Engineer: The target is a type II toxin-antitoxin system RelE/ParE family toxin from Gemmataceae, possibly one domain of it: MAPERTIHKSEVATADLTELADHFLERAGPAVALRFLDAAEHAFEQLVAMPRIGAVLGLDELPYEDIRRWQIDGFGRLMILYREVADGVEVIRVLHAARDIPAVLRTVPA

The starting nanobody, numbered sequentially along its chain, is: QVQLVESGGGLVQAGGSLRLSCAASGSIANVKSLGWYRQAPGKQRELVAAIYRDMPAMYADSVKGRFTLSRDNAKNTVYLQMNSLKPEDTAVYYCNVRKGEDYWGQGTQVTVSS

In silico complex, binder last:
Amino acid sequence: MAPERTIHKSEVATADLTELADHFLERAGPAVALRFLDAAEHAFEQLVAMPRIGAVLGLDELPYEDIRRWQIDGFGRLMILYREVADGVEVIRVLHAARDIPAVLRTVPA
Amino acid sequence: QVQLVESGGGLVQAGGSLRLSCAASGSIANVKSLGWYRQAPGKQRELVAAIYRDMPAMYADSVKGRFTLSRDNAKNTVYLQMNSLKPEDTAVYYCNVRKGEDYWGQGTQVTVSS
Repeated sequence: MAPERTIHKSEVATADLTELADHFLERAGPAVALRFLDAAEHAFEQLVAMPRIGAVLGLDELPYEDIRRWQIDGFGRLMILYREVADGVEVIRVLHAARDIPAVLRTVPA
Repeated sequence: QVQLVESGGGLVQAGGSLRLSCAASGSIANVKSLGWYRQAPGKQRELVAAIYRDMPAMYADSVKGRFTLSRDNAKNTVYLQMNSLKPEDTAVYYCNVRKGEDYWGQGTQVTVSS
């Protein structure tokens, strides 16, 4: 059996998810936090099934030319920054759309 | 398919403790989430506590510090330890497990007298 396409989450993306879940838990309670985690997992499943579904972010700056964005259903201000890789997708960040994307990307380790 | 059977409910005085158990007919080791909801008469069902995957348990503000959600994967059992019970905790408590589909128990009554 050949391996299926895989979702790879960076250490920073995993921290982003934990921080967002904690935020929703504190602000809106466990039902909203649970719904966020479910929605995020669903979004990751969409990306692994269709790696090119997200729009190219459109930065002219290397190494960010191939970064795509995808929205989390039900949490429209949150986006996933990711790229297609040989065996699936690499999730780079999960963050609020209002943040300065180029600045945030420069803080991600190479 | 998973069947869930709650037990441990009953009548208790305010300030008392109860431990609810939820026995599952199948493995709970690889479930998406598990936890407890409650429904008081005339109110909508509300989430009390949940564990998503391997993350720490999450609690409603109204029970935080008093209730503890835990599980024993070897026994396929979910627990809710309820301490410092208040009359406002009076409700039917439902176990929930998500493993592809949602599974619900029939509920166990908790009544807290003043």

Where does it sit?

Analyst: On a helical face with hydrophobic L25, L34 and L37 beside acidic D38 and E41. The binder's CDR2 supplies most contacts, while its K32 and R98 pair with target D38. All structures and binding effects here are computed, not measured, and may be mistaken.

Engineer: Binder Y52, in CDR2, rests against target L34, L37 and D38, and hydrogen-bonds to E41 and the L37 backbone. What is the net effect of Y52Q?

Analyst: A large predicted loss in binding. The mutant has no reliable placement. Glutamine probably cannot replace the ring's packing in this arrangement.

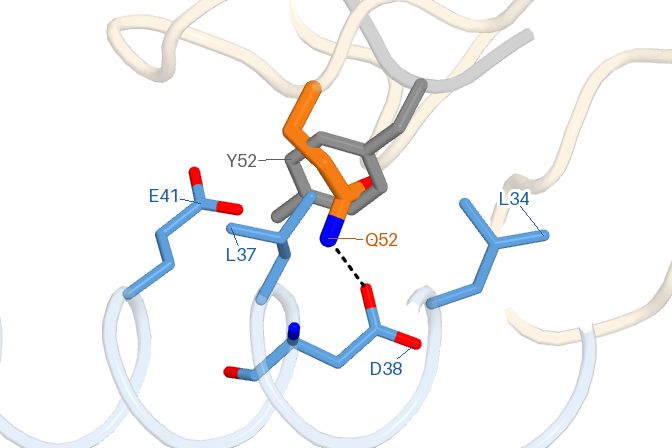
Y52Q beside target L34, L37, D38 and E41, with the old side chain gray, the new one orange and target residues blue. Throughout, dashed lines are the polar contacts of just the one model drawn; the text goes by what most predictions agree on, which may be fewer bonds.

Engineer: Before I order Y52N with Y59E, does the pair hurt binding? Y59, also in CDR2, only grazes target L25 and P30.

Analyst: Yes, predicted binding suffers badly, again without a dependable pose. Losing the Y52 ring could suffice, though E59 also adds charge near an acidic face.

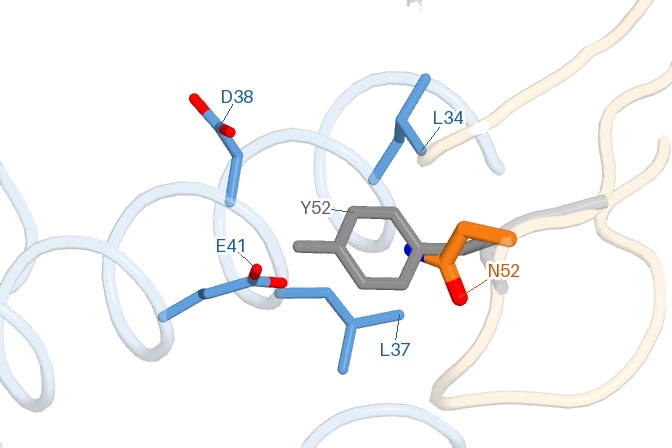
Y52N, overlaid on the baseline pose, with target L34, L37, D38 and E41.

Engineer: D102 in CDR3 has no lasting target contact. What's the binding outcome of D102E?

Analyst: A predicted improvement, so this becomes the baseline. The longer acid makes no stable contact either, leaving the gain unexplained.

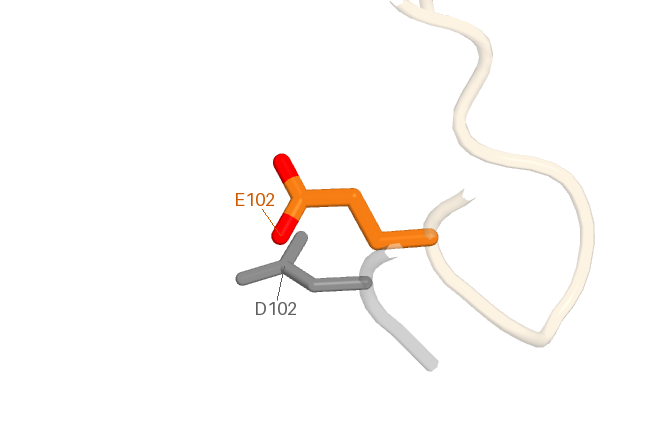
D102E, with no target residue close enough to draw.

Engineer: Does D54E with Y59L cost us anything? In CDR2, D54 has no regular partner, and Y59 brushes target L25 and P30.

Analyst: No, it gains predicted binding, and both mutations carry forward. E54 remains unengaged and L59 brushes the same residues, so the contacts reveal neither the cause nor which mutation matters.

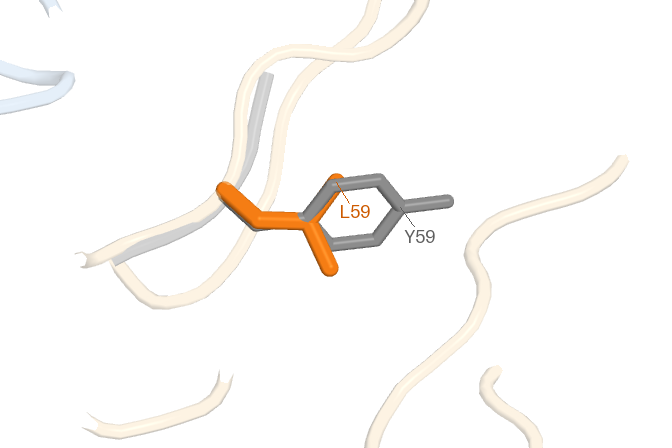
Y59L, with no target residue near enough to show.

Engineer: S33 in CDR1 lightly touches target L34, as L59 does L25 and P30. What is the net effect of S33A with L59R?

Analyst: A large computed loss. A33 has no consistent contact, R59 only skims target D22 and L25, and binder A60 leaves target P30. Arginine may unsettle this edge without gaining a salt bridge, but S33A could also be responsible.

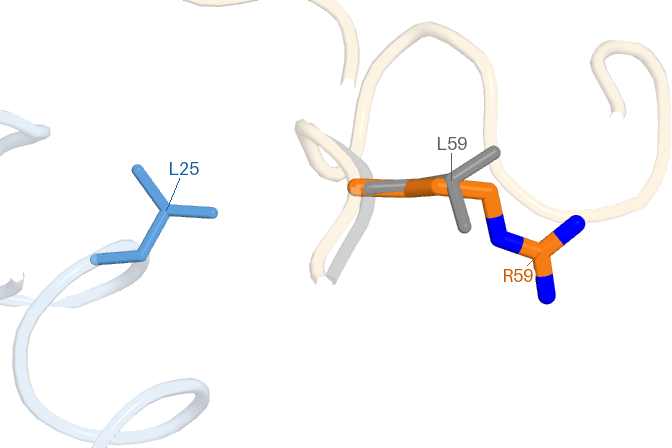
L59R near target L25, with the old binder laid onto the new pose.

Engineer: Before ordering M55Y with R98Y, should I expect harm? M55 in CDR2 lies against target T18 and L37, and R98 in CDR3 forms a salt bridge with D38.

Analyst: Yes, predicted binding falls sharply. Y55 keeps L37 and hydrogen-bonds to E41, but Y98 disengages. Binder Y52 trades its hydrogen bonds for one to D38, while R53 gains target E45 and L47 gains A31. These additions apparently cannot offset the lost charge pair and altered packing.

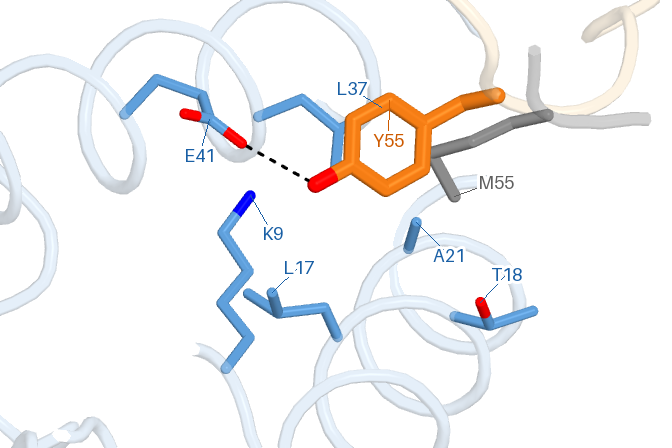
M55Y among target K9, L17, T18, A21, L37 and E41.

Engineer: R53 in CDR2 forms a salt bridge with target E41. What's the outcome of R53S?

Analyst: A large reduction in predicted binding. Serine makes no lasting contact, and binder A60 loses target P30. This single mutation suggests the acidic patch needs arginine's reach and positive charge.

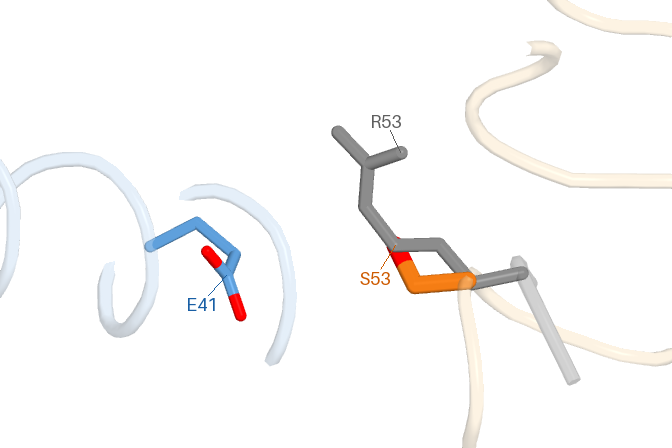
R53S beside target E41.

Engineer: Does R53F with R98K cost anything? These arginines pair with target E41 and D38, respectively.

Analyst: Yes, heavily in the prediction, with no trustworthy pose. Phenylalanine cannot form the E41 salt bridge, which might explain it all, so we cannot tell whether lysine works at 98.

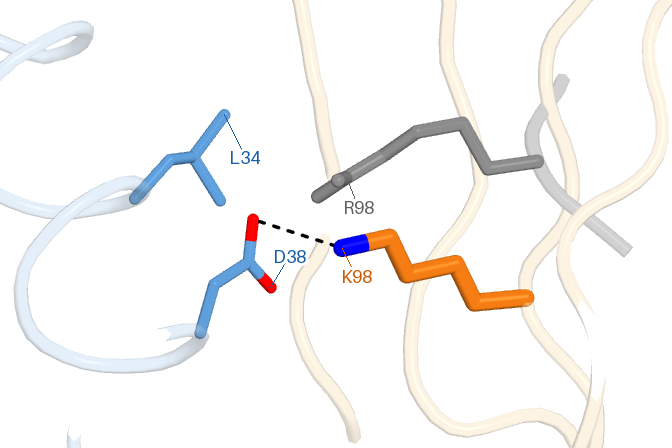
R98K near target L34 and D38.

Engineer: In the baseline, Y52 contacts target L34 and L37 and hydrogen-bonds to E41 and the L37 backbone. G100 in CDR3 has no stable contact. What is the net effect of Y52G with G100S?

Analyst: A net gain in predicted binding, giving a new baseline. G52 only brushes L37 and E41, S100 remains unengaged, and the pose shifts. Binder S33 now meets L37, framework L47 meets L25, and the R53 backbone hydrogen-bonds to E41. The K32–D38, M55–T18 and A60–P30 contacts disappear.

Having no side chain at 52 may let the loop settle in a way glutamine and asparagine cannot. However, those were tried on an earlier baseline, and G100S may contribute.

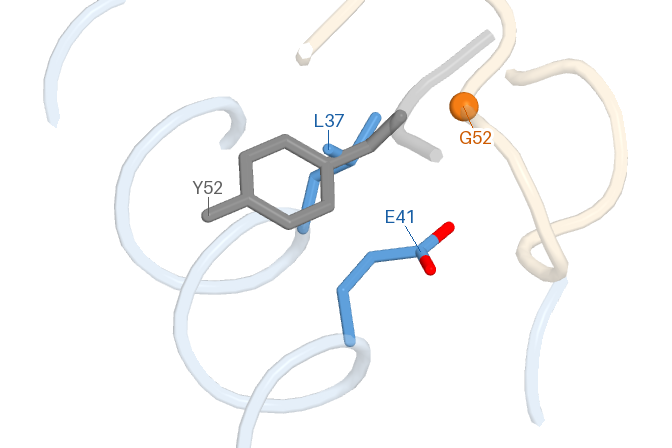
Y52G near target L37 and E41, with the old binder laid onto the new pose.

Engineer: S33 now rests on target L37, while R53 pairs with E41 and E45. Before I order S33Y with R53A, does it hurt?

Analyst: Yes, predicted binding suffers greatly. Y33 spreads over L34, L37 and D38, but A53 keeps only the backbone hydrogen bond to E41. Binder M58, L59 and D61 lose contacts with L37, D22 and E26, respectively. The missing salt bridges are a likely cause, though the ring may also displace the binder.

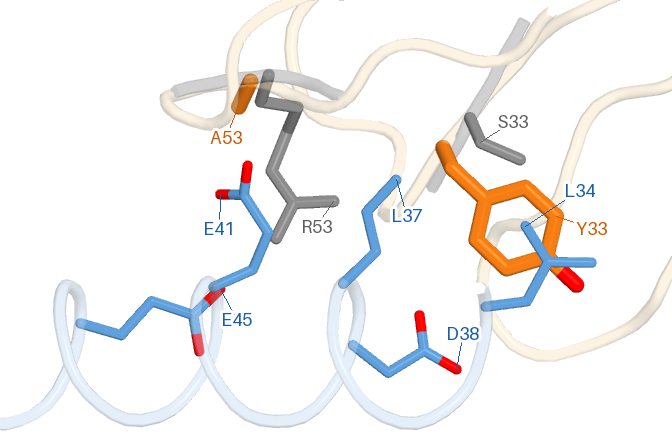
S33Y and R53A with target L34, L37, D38, E41 and E45.

Engineer: What's the outcome of G52E with E54R? G52 grazes target L37 and E41. E54 now lies against I7 and F44, pairs with K9, and makes backbone hydrogen bonds with K9 and E41.

Analyst: A steep predicted reduction, with no credible placement. Plausibly, R54 repels K9 and E52 crowds an acidic surface, but their effects cannot be separated.

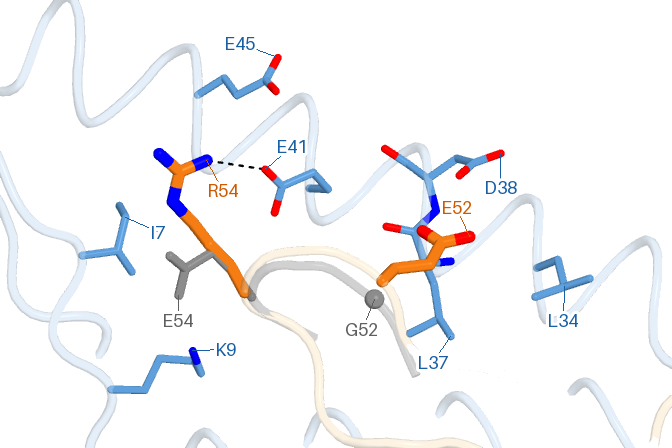
G52E and E54R with target residues including I7, K9, L37 and E41.

Engineer: P56 in CDR2 nestles against target T14, L17 and T18. Does P56K cost us binding?

Analyst: Yes, the predicted loss is large and the pose uncertain. Proline probably supplies both a compact nonpolar surface and a constrained backbone, and lysine offers neither.

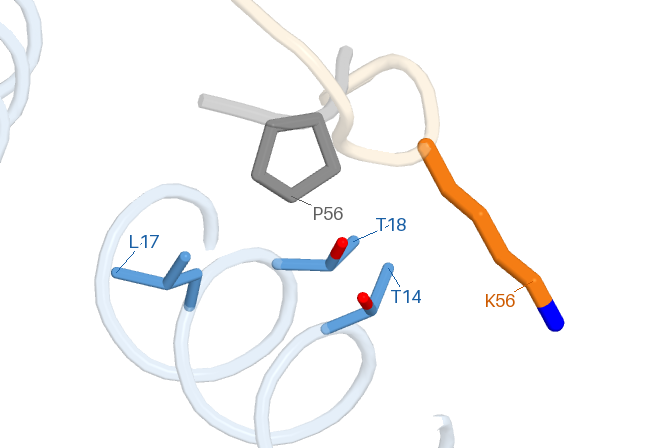
P56K beside target T14, L17 and T18.

Engineer: The L59 backbone hydrogen-bonds to target D22, and R98 touches L34 while pairing with D38. What is the net effect of L59M with R98Y?

Analyst: A large modelled loss, without a reliable pose. Methionine could retain a backbone bond, so suspicion falls on removing the charge at 98, although that mutation is never tested alone.

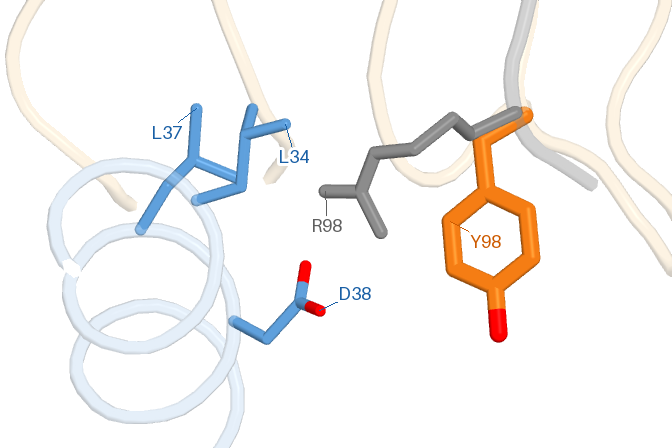
R98Y, overlaid on the baseline pose, with target L34, L37 and D38.

Engineer: Before R53G with R98N goes on the order sheet, does it hurt? Those arginines hold target E41, E45 and D38.

Analyst: Yes, computed binding drops severely. G53 just skims E41 and N98 disengages. Binder M58 gains L34, but S33 loses L37, and E54 loses I7 and its backbone bond to K9. Removing both charges seems to loosen neighboring contacts too.

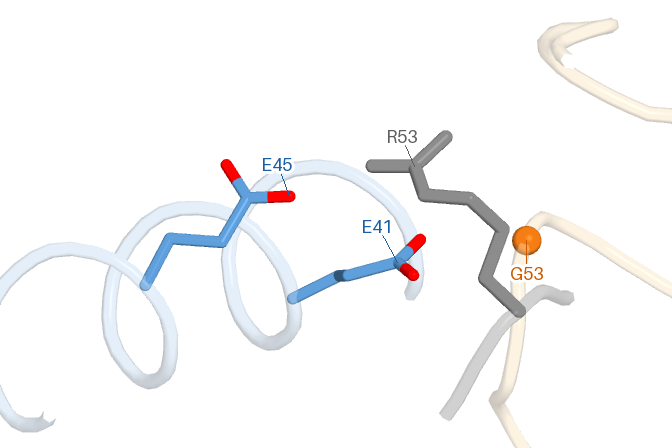
R53G near target E41 and E45.

Engineer: What's the outcome of P56L with L59N? P56 sits against target T14, L17 and T18, and the L59 backbone bonds to D22.

Analyst: A large predicted reduction. N59 keeps that bond, while L56 touches L17 and L37, leaving both threonines. Binder M55 loses L17 and F36, and S33 loses L37. Together with P56K, this suggests proline's shape matters beyond hydrophobicity, though L59N may share the blame.

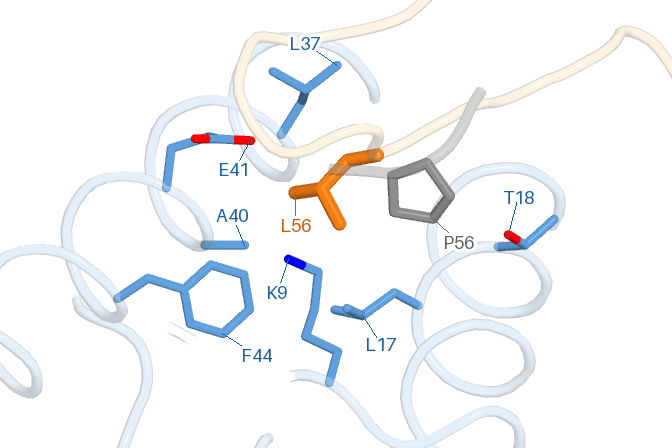
P56L among target residues including L17, T18, L37 and F44.

Engineer: M55 fits among target L17, F36, L37, A40, E41 and F44, with a backbone hydrogen bond to E41. Does M55W cost anything?

Analyst: Yes, much predicted binding is lost. Tryptophan retains only L37 and E41, and the S33–L37, E54–F44 and L59–D22 contacts vanish. The pocket seems to suit a slender, flexible chain over a bulky ring, consistent with the earlier mutant containing M55Y.

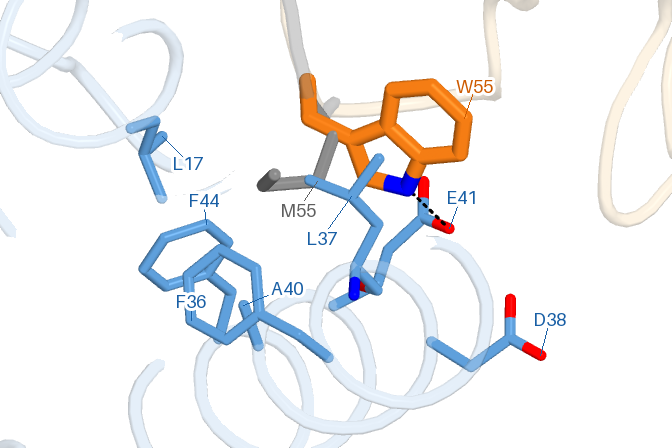
M55W among target L17, F36, L37, D38, A40, E41 and F44.

Engineer: Which design comes out best?

Analyst: The one carrying Y52G, D54E, Y59L, G100S and D102E. Its predicted binding is far better than the start's, with a confidently modelled interface: QVQLVESGGGLVQAGGSLRLSCAASGSIANVKSLGWYRQAPGKQRELVAAIGREMPAMLADSVKGRFTLSRDNAKNTVYLQMNSLKPEDTAVYYCNVRKSEEYWGQGTQVTVSS

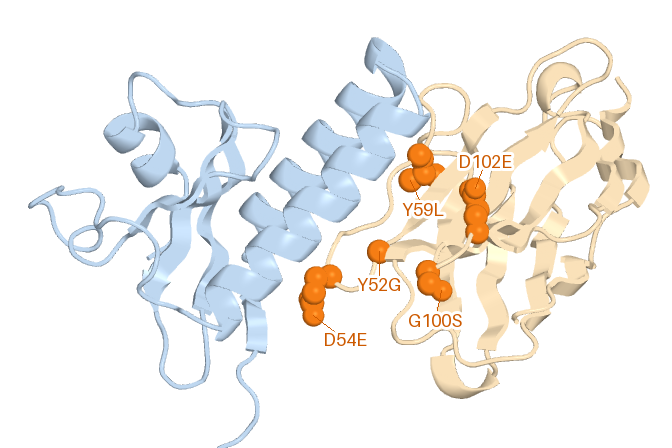
The final complex, with the target pale blue, the binder pale orange and side chains differing from the start as orange spheres.

Engineer: So what does this target want from a binder?

Analyst: The predictions favor a close-fitting hydrophobic CDR2 flanked by complementary charges. Binder M55 fills the pocket around target L17, F36, L37 and F44, compact P56 meets T14, L17 and T18, and M58 covers A21, L25, A33 and L37. Around them, R53 pairs with target E41 and E45, R98 with D38, E54 with K9, and framework K64 with D22. Glycine at 52 appears to suit this pose.

The evidence is clearest for keeping R53, M55 and P56, where single mutations are each predicted to do great harm. Support for the rest comes from combined mutations or contacts alone. The predictions argue against bulky rings at 55, replacing proline at 56, polar substitutes such as glutamine at 52, and removing or reversing the charges at 53, 54 and 98.